Binder edits against a Bacillota acyl carrier protein

The target was an acyl carrier protein from Bacillota.

Target sequence: MNQQIEQKVKKLLGEVLGIEDPLNEIRMDSDLIDDLAAESIDFIDIGFRLEKDFNLGKISMSDIFTPYLRDESSHDENKKLKNEKLEELKKYAHIKDDLLDEIERTKNSRALLKVKNLVYFVDWKLSNG

Starting minibinder sequence: MDDDKEEKIKELKKKIIRYHPKLSYYFQYIYEEGDDDEELIQNIAEAMEEFIGYVEELKELLQ

This is the structural model for those sequences.
């Protein structure tokens, strides 16, 4: 894990979300919504700051979190992610095996809302352009 | 007014105060630079709906 990227992402989140001591209050497994209280406007702000702070070029929220996270048609009657969408998640190079294993085990794509997914995305984007 | 209702009002007020400057900033960004960014415009529309929801909830609690 690239600790410089991790620390910069946590500091960025502290500025967006008003967290006074982000390196101590934010964990890699923190959920952006349930643990850190991010709202829709904060996700816009996060995207803009990631572009600027890491010089990533244009990115979209769907590149990071996928279009399936809030899409009801991607889920079955029990609110479980459909198997075909699980296979499509593997096409996202930044989504590492620990997140994929959790999503497959739980059938719940909420793991994509973890801070570490942002770190994985930035690390991947800086390595692959 | 009971303590639980008063606390919810406080929380809604904090959300609203934090939310509106960001909306204003991104509306100005669309005006100046980004009116062709369909995904950004859609995301801002969704954020506006969420903000309106907070204001409506506050209105109901204050009745």
């Amino acid at each position: 894990m690239n600790q410089q990227i991790e620390q910069k992402v946590k500091k960025l989140l502290g500025e967006v979300l008003g967290i006074e001591d982000p390196l101590n209050e934010i964990r890699m497994d923190s959920d952006l919504i349930d643990d850190l209280a991010a709202e829709s406007i904060d996700f816009i702000d996060i995207g803009f700051r990631l572009e600027k702070d890491f010089n990533l070029g244009k990115i979209s929220m769907s590149d990071i979190f996928t279009p399936y996270l809030r899409d009801e048609s991607s889920h079955d009657e029990n609110k479980k992610l459909k198997n075909e969408k699980l296979e499509e998640l593997k096409k996202y190079a930044h989504i590492k095996d620990d997140l994929l294993d959790e999503i497959e085990r739980t059938k719940n794509s909420r793991a994509l809302l973890k801070v570490k997914n942002l770190v994985y995305f930035v690390d991947w984007k800086l390595s692959n352009g | 007014m009971d303590d639980d209702k008063e606390e919810k009002i406080k929380e809604l007020k904090k959300k609203i105060i934090r939310y509106h400057p960001k909306l204003s900033y991104y509306f100005q960004y669309i005006y100046e630079e980004g009116d062709d960014d369909e995904e950004l415009i859609q995301n801002i529309a969704e954020a506006m709906e969420e903000f309106i929801g907070y204001v409506e909830e506050l209105k109901e609690l204050l009745q």

All structures and effects on binding described here were computed, and none was measured in an experiment.

The first mutant combined Y26->A and Y29->H in the binder's first helix. Y26 had lain against target I44, D45 and F48, hydrogen bonding to D45, and Y29 had touched F48. The pair was predicted to be neutral. Both replacements still reached target F48, and binder Y25 joined them, which may have offset the lost contacts. The starting design remained the incumbent.

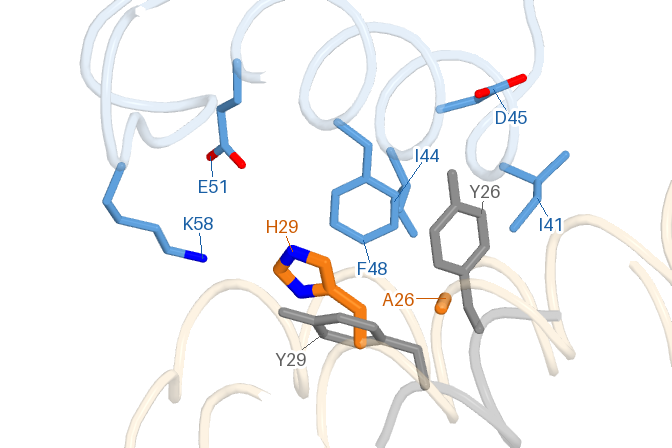
Y26->A and Y29->H near target I44, D45 and F48, with old side chains gray, new ones orange and target residues blue. The close-ups each come from a single predicted structure, whose polar contacts are dashed; the text follows the consensus of the predictions, so the two can differ.

The next mutant paired Y26->A, again removing the ring beside target I44, D45 and F48, with K8->R at a first-helix position without stable target contact. It was a better predicted binder and became the incumbent. R8 stayed off the interface, A26 and Y25 touched target F48, and binder K15 and Y19 gained a salt bridge and a hydrogen bond, respectively, to target E39. A smaller residue 26 may have let the helix settle differently, although neither edit was tested alone.

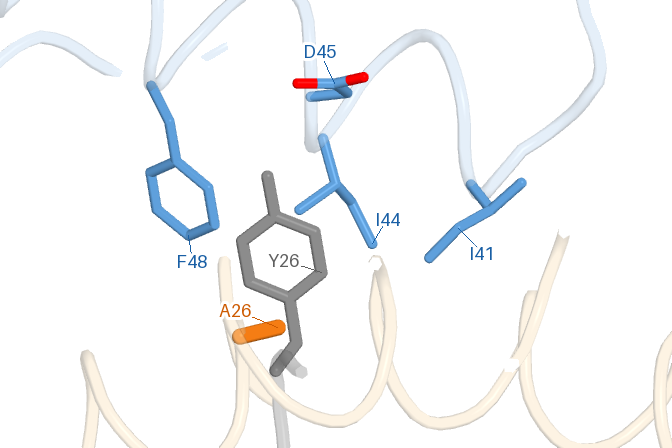
Y26->A beside target I41, I44, D45 and F48.

In the binder's second helix, L40->M and I44->Y replaced a leucine resting on target F48 and an isoleucine that only grazed the target's own I44. Predicted binding was essentially unchanged, and the edits were not kept. M40 preserved the F48 contact and binder Y44 remained peripheral, so both positions appeared to have room for other hydrophobic side chains.

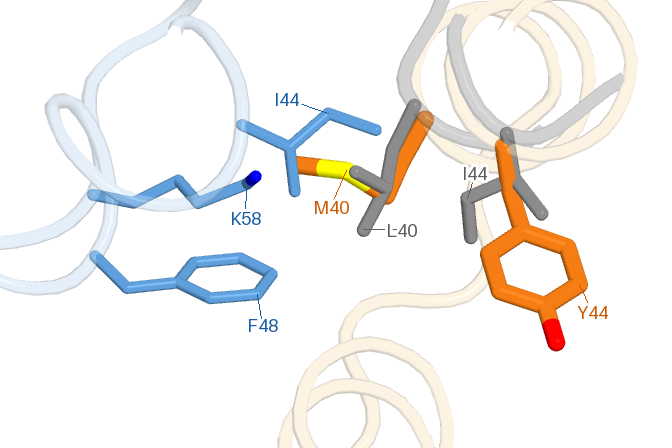
L40->M and I44->Y near target I44 and F48.

K15->N and K22->A removed two lysines from the first helix. K15 had paired with target E39, while K22 had bridged target D42 and D45, lain along I41 and hydrogen bonded to the V16 backbone. This mutant was far less likely to bind, by the model, and no reliable complex emerged. Stripping two positive charges from an acidic patch was the likely cause, with K22 the stronger suspect given its many partners.

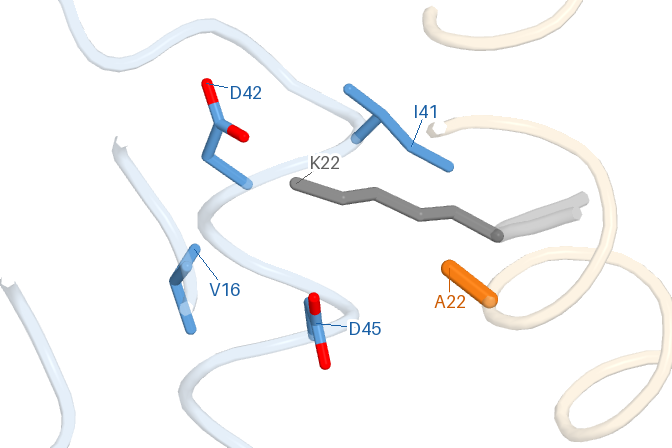
K22->A among target V16, I41, D42 and D45.

E39->N and E50->S shortened two glutamates in the second helix. Binder E39 had hydrogen bonded to target S60 and S62 and to the backbone of M61 and S62; binder E50 had bonded to the side chain and backbone of target S40. The edits were predicted to impair binding and were dropped. N39 only brushed target S62, as S50 did target S40, suggesting that the shorter, uncharged groups could not maintain those bonds.

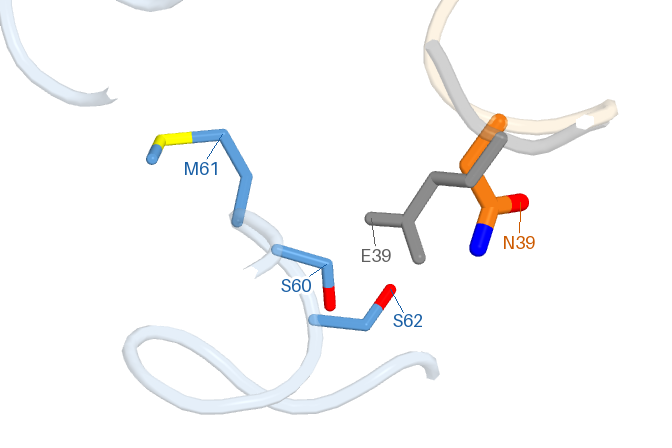
Binder E39->N facing target S60, M61 and S62.

Next came L23->M and Y29->L in the first helix. L23 had sat against target I41, and Y29 now both touched target F48 and hydrogen bonded to E51 and K58. The result was a poorer predicted binder, which was set aside. M23 held on to target I41, but L29 lost all three partners and A26 also left F48. The contacts pointed to position 29, where leucine offered neither a flat face nor a polar tip.

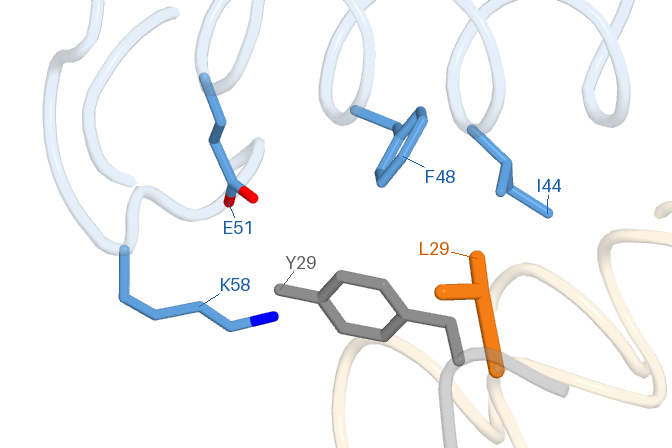
Y29->L near target F48, E51 and K58.

E46->R reversed a second-helix charge that had paired with target R70, and A47->L enlarged an alanine nestled against target S40 and I41. Together they were expected to reduce affinity sharply, and the model could not place the binder with confidence. Arginine facing arginine may have been repulsive, and leucine may have been too large for the space a methyl group had filled.

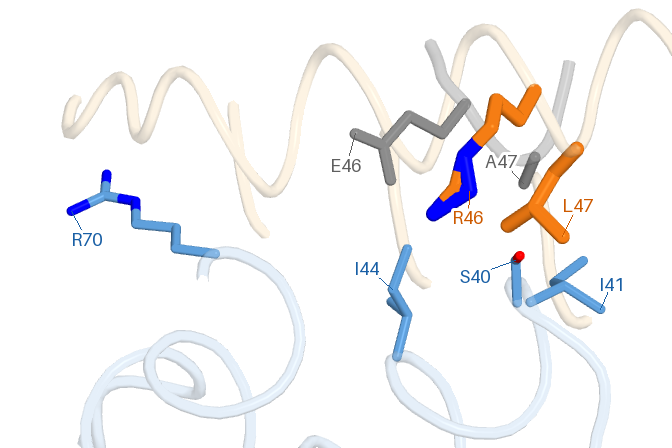
A47->L and E46->R near target S40, I41 and R70.

R18->E and Y54->A altered one residue in each helix. R18 had formed salt bridges with target E39 and D42, and Y54 had hydrogen bonded to the same E39. The combination was predicted to be strongly deleterious, with no dependable bound arrangement. A glutamate placed beside two target carboxylates plausibly turned attraction into repulsion, though the missing tyrosine may have contributed.

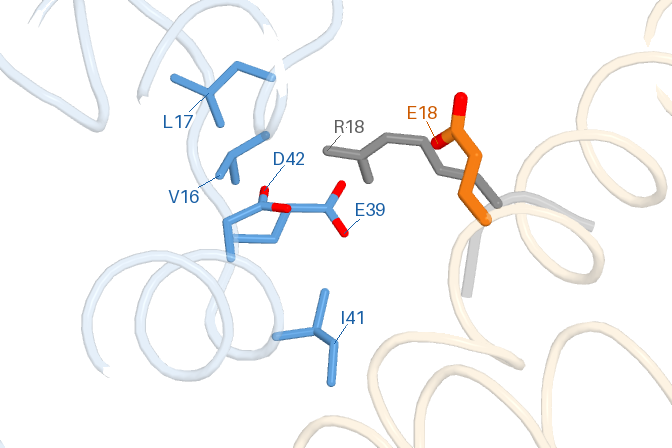
R18->E beside target E39 and D42.

Y29->N and E50->V revisited the tyrosine that engaged target F48, E51 and K58 and the glutamate that bonded to target S40 while lying near target E39. The model rated this mutant about as likely to bind as the incumbent, which stayed. N29 retained the F48 contact, as histidine had and leucine had not. V50 made only glancing contacts, but binder Y19 picked up a hydrogen bond to target S40. That bond and the removal of a like charge near target E39 may have balanced the losses.

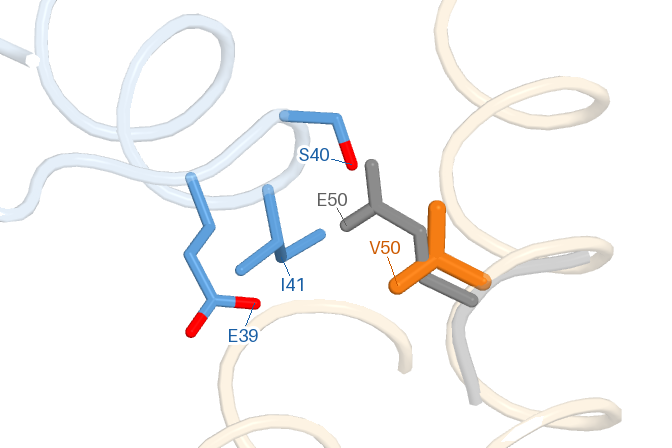
E50->V near target E39 and S40.

In the second helix, E46->N and Y54->E replaced the salt-bridge partner of target R70 and a hydrogen-bond donor to target E39. Their predicted effect was neutral, and neither was retained. N46 had no lasting contact, E54 put a like charge near target E39, and binder R18 and Y19 lost contacts too. The contacts did not explain this tolerance, but it suggested that E46 and Y54 were dispensable, and that positions 47 and 18 had mattered more in the earlier pairs.

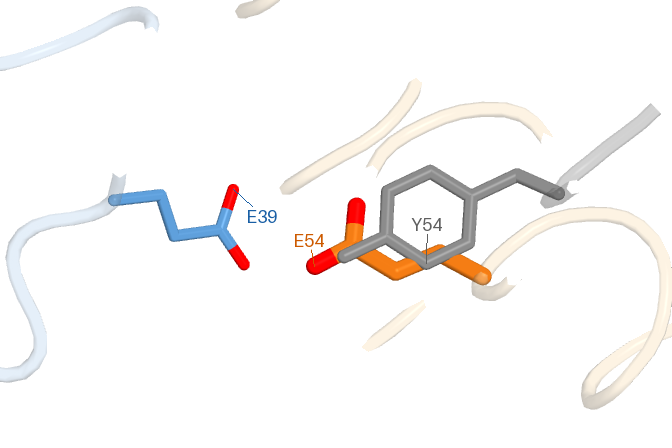
Y54->E next to target E39.

Binder I44->A trimmed the residue that skimmed target I44, while A47->I put a branched side chain where alanine had met target S40 and I41. Predicted binding fell steeply, and the complex had no well-defined pose. As with leucine, crowding at position 47 was a reasonable inference, although losing binder I44 could also have loosened the binder's own core.

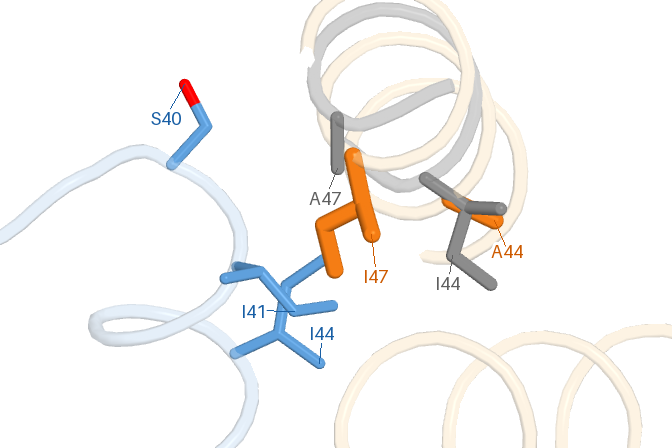
A47->I and binder I44->A, overlaid on the incumbent's pose near target S40, I41 and I44.

K15->W and Y19->P changed neighboring turns of the first helix. K15 had been paired with target E39, and Y19 had hydrogen bonded to that glutamate and rested against both it and target I41. The mutant was a much poorer predicted binder, without a credible docked structure. Both edits removed partners of target E39, and proline, which lacks a backbone amide hydrogen, may also have distorted the helix.

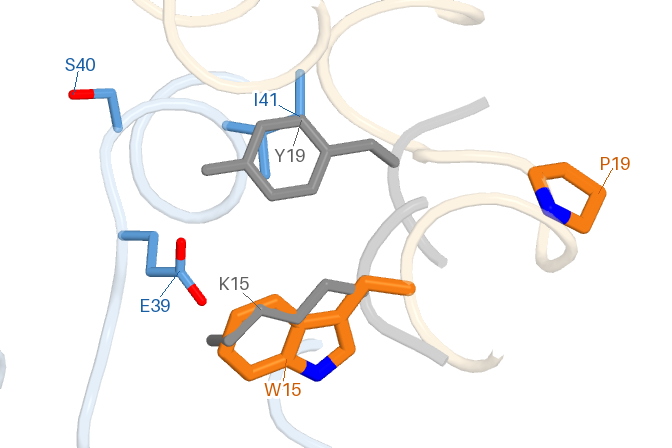
Y19->P and K15->W, overlaid on the incumbent's pose near target E39, S40 and I41.

R18->K and Y25->K put lysines in place of the arginine bridging target E39 and D42 and a tyrosine lying on target F48. They were expected to reduce affinity, so the incumbent stood. K18 found no steady partner. K25 traded F48 for a salt bridge with target D45 but came close to target R49, and binder K22 lost its bond to the target V16 backbone. Positive charge alone was evidently insufficient, perhaps because the added lysine disturbed the arrangement around K22.

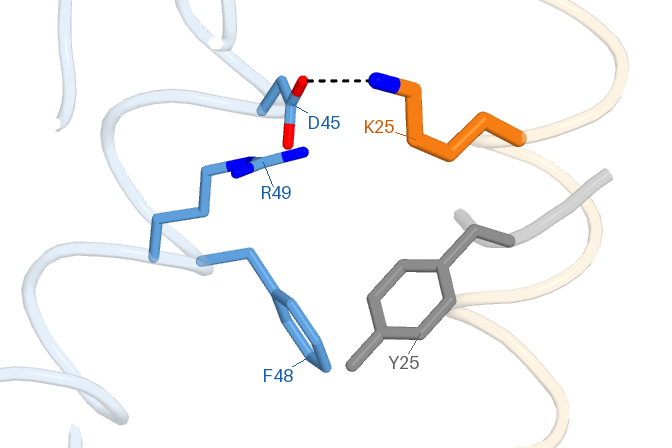
Y25->K among target D45, F48 and R49.

E46->I and A47->G removed the second helix's salt bridge to target R70 and its methyl group against target S40 and I41. This pair was predicted to be deleterious and was discarded. I46 hardly reached the target, and G47 made no stable contact. Since the salt bridge had been lost before without a predicted cost, glycine seemed the likelier cause, leaving a gap and making the helix more flexible.

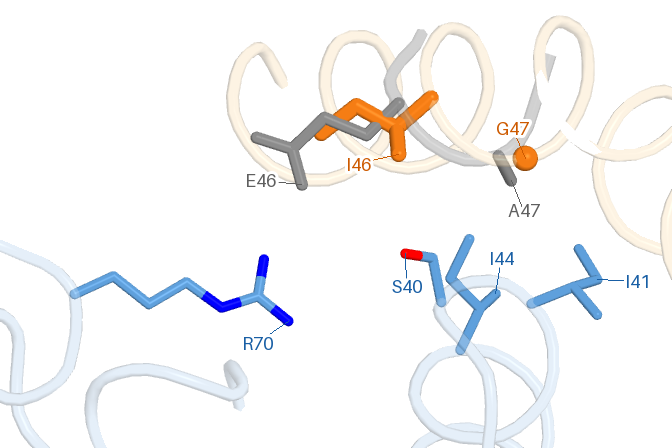
E46->I and A47->G near target S40, I41 and R70.

K10->A changed a first-helix residue with no steady target contact, and E50->D shortened the glutamate that bonded to target S40 near target E39. The edits were predicted to improve binding, and both passed into the new incumbent. A10 remained out of contact. D50 kept a hydrogen bond to target S40 without the close approach to target E39, and binder Y19 also bonded to S40. Reduced repulsion was a plausible reason, although a contribution from A10 could not be excluded.

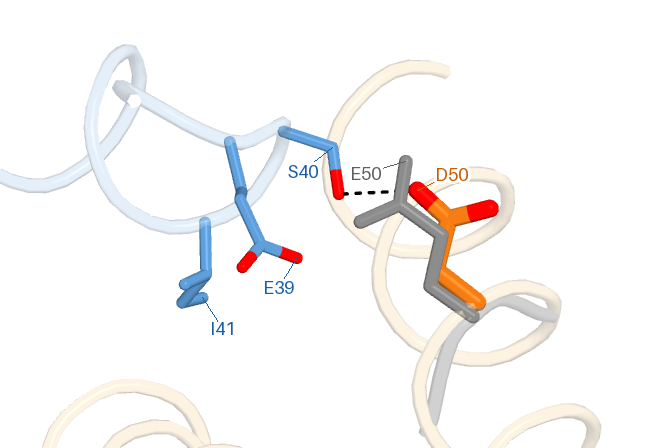
E50->D beside target E39, S40 and I41.

A26->G and D50->S then reduced the first-helix alanine touching target F48 and the second-helix aspartate bonded to target S40. By the model, binding became far less likely, and no trustworthy pose was found. Glycine may have weakened both the helix and its contact with F48. Serine at position 50 had also appeared in an earlier poorer predicted binder, so either edit could have been responsible.

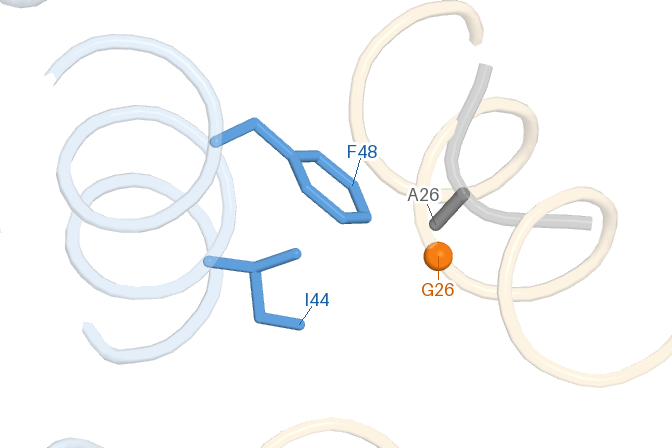
A26->G near target I44 and F48.

K22->L and E46->I substituted hydrophobic residues for the lysine that engaged target V16, I41, D42 and D45 and the glutamate paired with target R70. A large loss of affinity was predicted, and the mutant was rejected. L22 still touched target I41 and D45 but formed neither the salt bridges nor the backbone hydrogen bond, and I46 made only marginal contacts. Taken with the alanine mutant, this suggested that position 22 needed lysine's charged tip as well as its hydrocarbon stem.

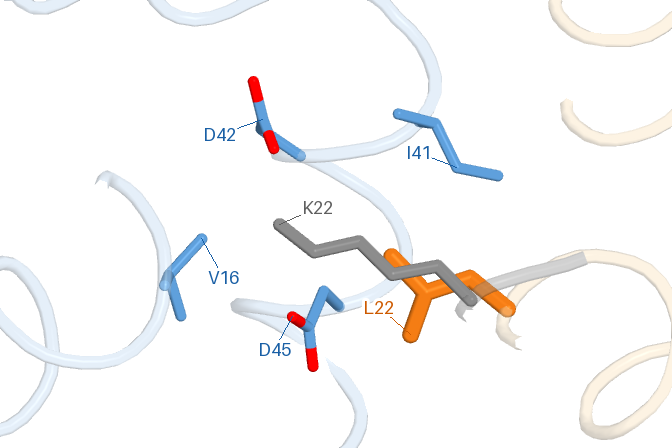
K22->L among target V16, I41, D42 and D45.

R18->N and L23->I changed the first-helix arginine, by then paired with target D42, and the leucine against target I41. The outcome was predicted to be neutral, leaving the incumbent in place. N18 hydrogen bonded to target D42, and I23 kept the I41 contact. Position 18 therefore seemed to need a well-placed donor more than a charge, which also fitted the poorer predictions with glutamate and with the lysine that had found no partner.

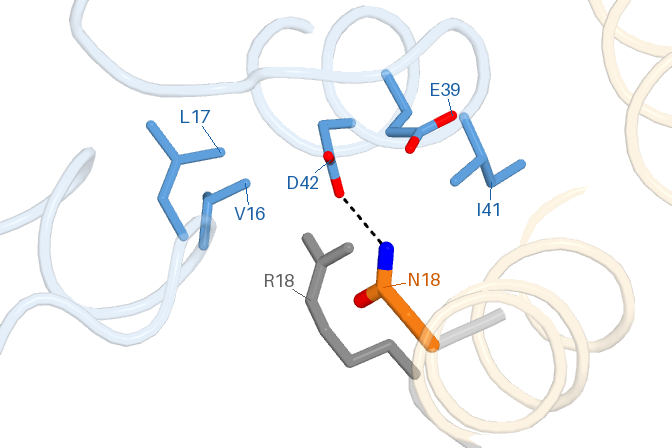
R18->N near target E39 and D42.

E49->A and K59->A removed two charged side chains from the second helix, neither in steady contact with the target. The pair was expected to enhance affinity and was adopted. Neither alanine touched the target, and the only contact gained was binder Y29 resting against target E51. The contacts offered little explanation, though alanine's preference for helices may have steadied the binder.

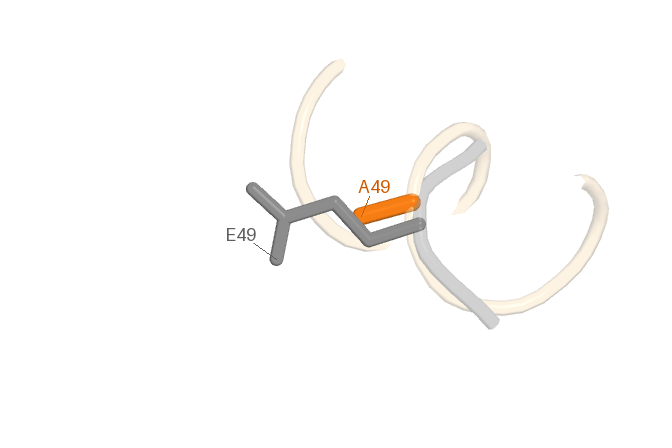
E49->A, with no target residue close enough to be drawn.

That mutant was the best design overall, carrying K8->R, K10->A, Y26->A, E49->A, E50->D and K59->A. It was a far better predicted binder than the starting design, with a confidently modelled interface.

Final minibinder sequence: MDDDKEERIAELKKKIIRYHPKLSYAFQYIYEEGDDDEELIQNIAEAMADFIGYVEELAELLQ

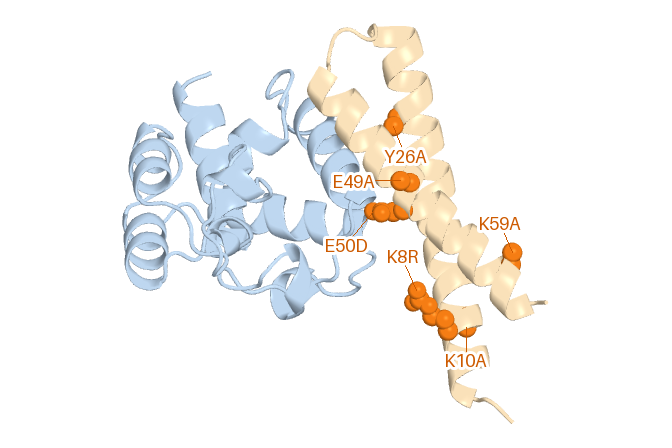
The whole final complex, with the target pale blue, the binder pale orange and side chains that differ from the start shown as orange spheres.

The predictions favored a binder that met the acidic patch of target E39, D42 and D45 with positive charges and hydrogen-bond donors. Lysine at binder position 22 had the strongest support, with K15 and Y19 engaging target E39 and either arginine or asparagine at 18 reaching target D42. On the second helix, the model favored aspartate at 50 for target S40 and glutamate at binder position 39 for target S62. Binder E46 and Y54 appeared less important.

For the target's hydrophobic surface, the predictions favored an aliphatic residue at binder position 23 and alanine at 47 against target I41. Around target F48 they favored Y25, A26, leucine or methionine at 40, and a residue at 29 that kept the contact, with tyrosine also reaching target E51 and K58. Mutants with bulk at 47, glycine at 26 or 47, proline at 19, glutamate at 18, lysines at 18 and 25, leucine at 29, serine at 50 or no charge at 22 were all poorer predicted binders. Because every edit was made in a pair, these preferences remained inferences.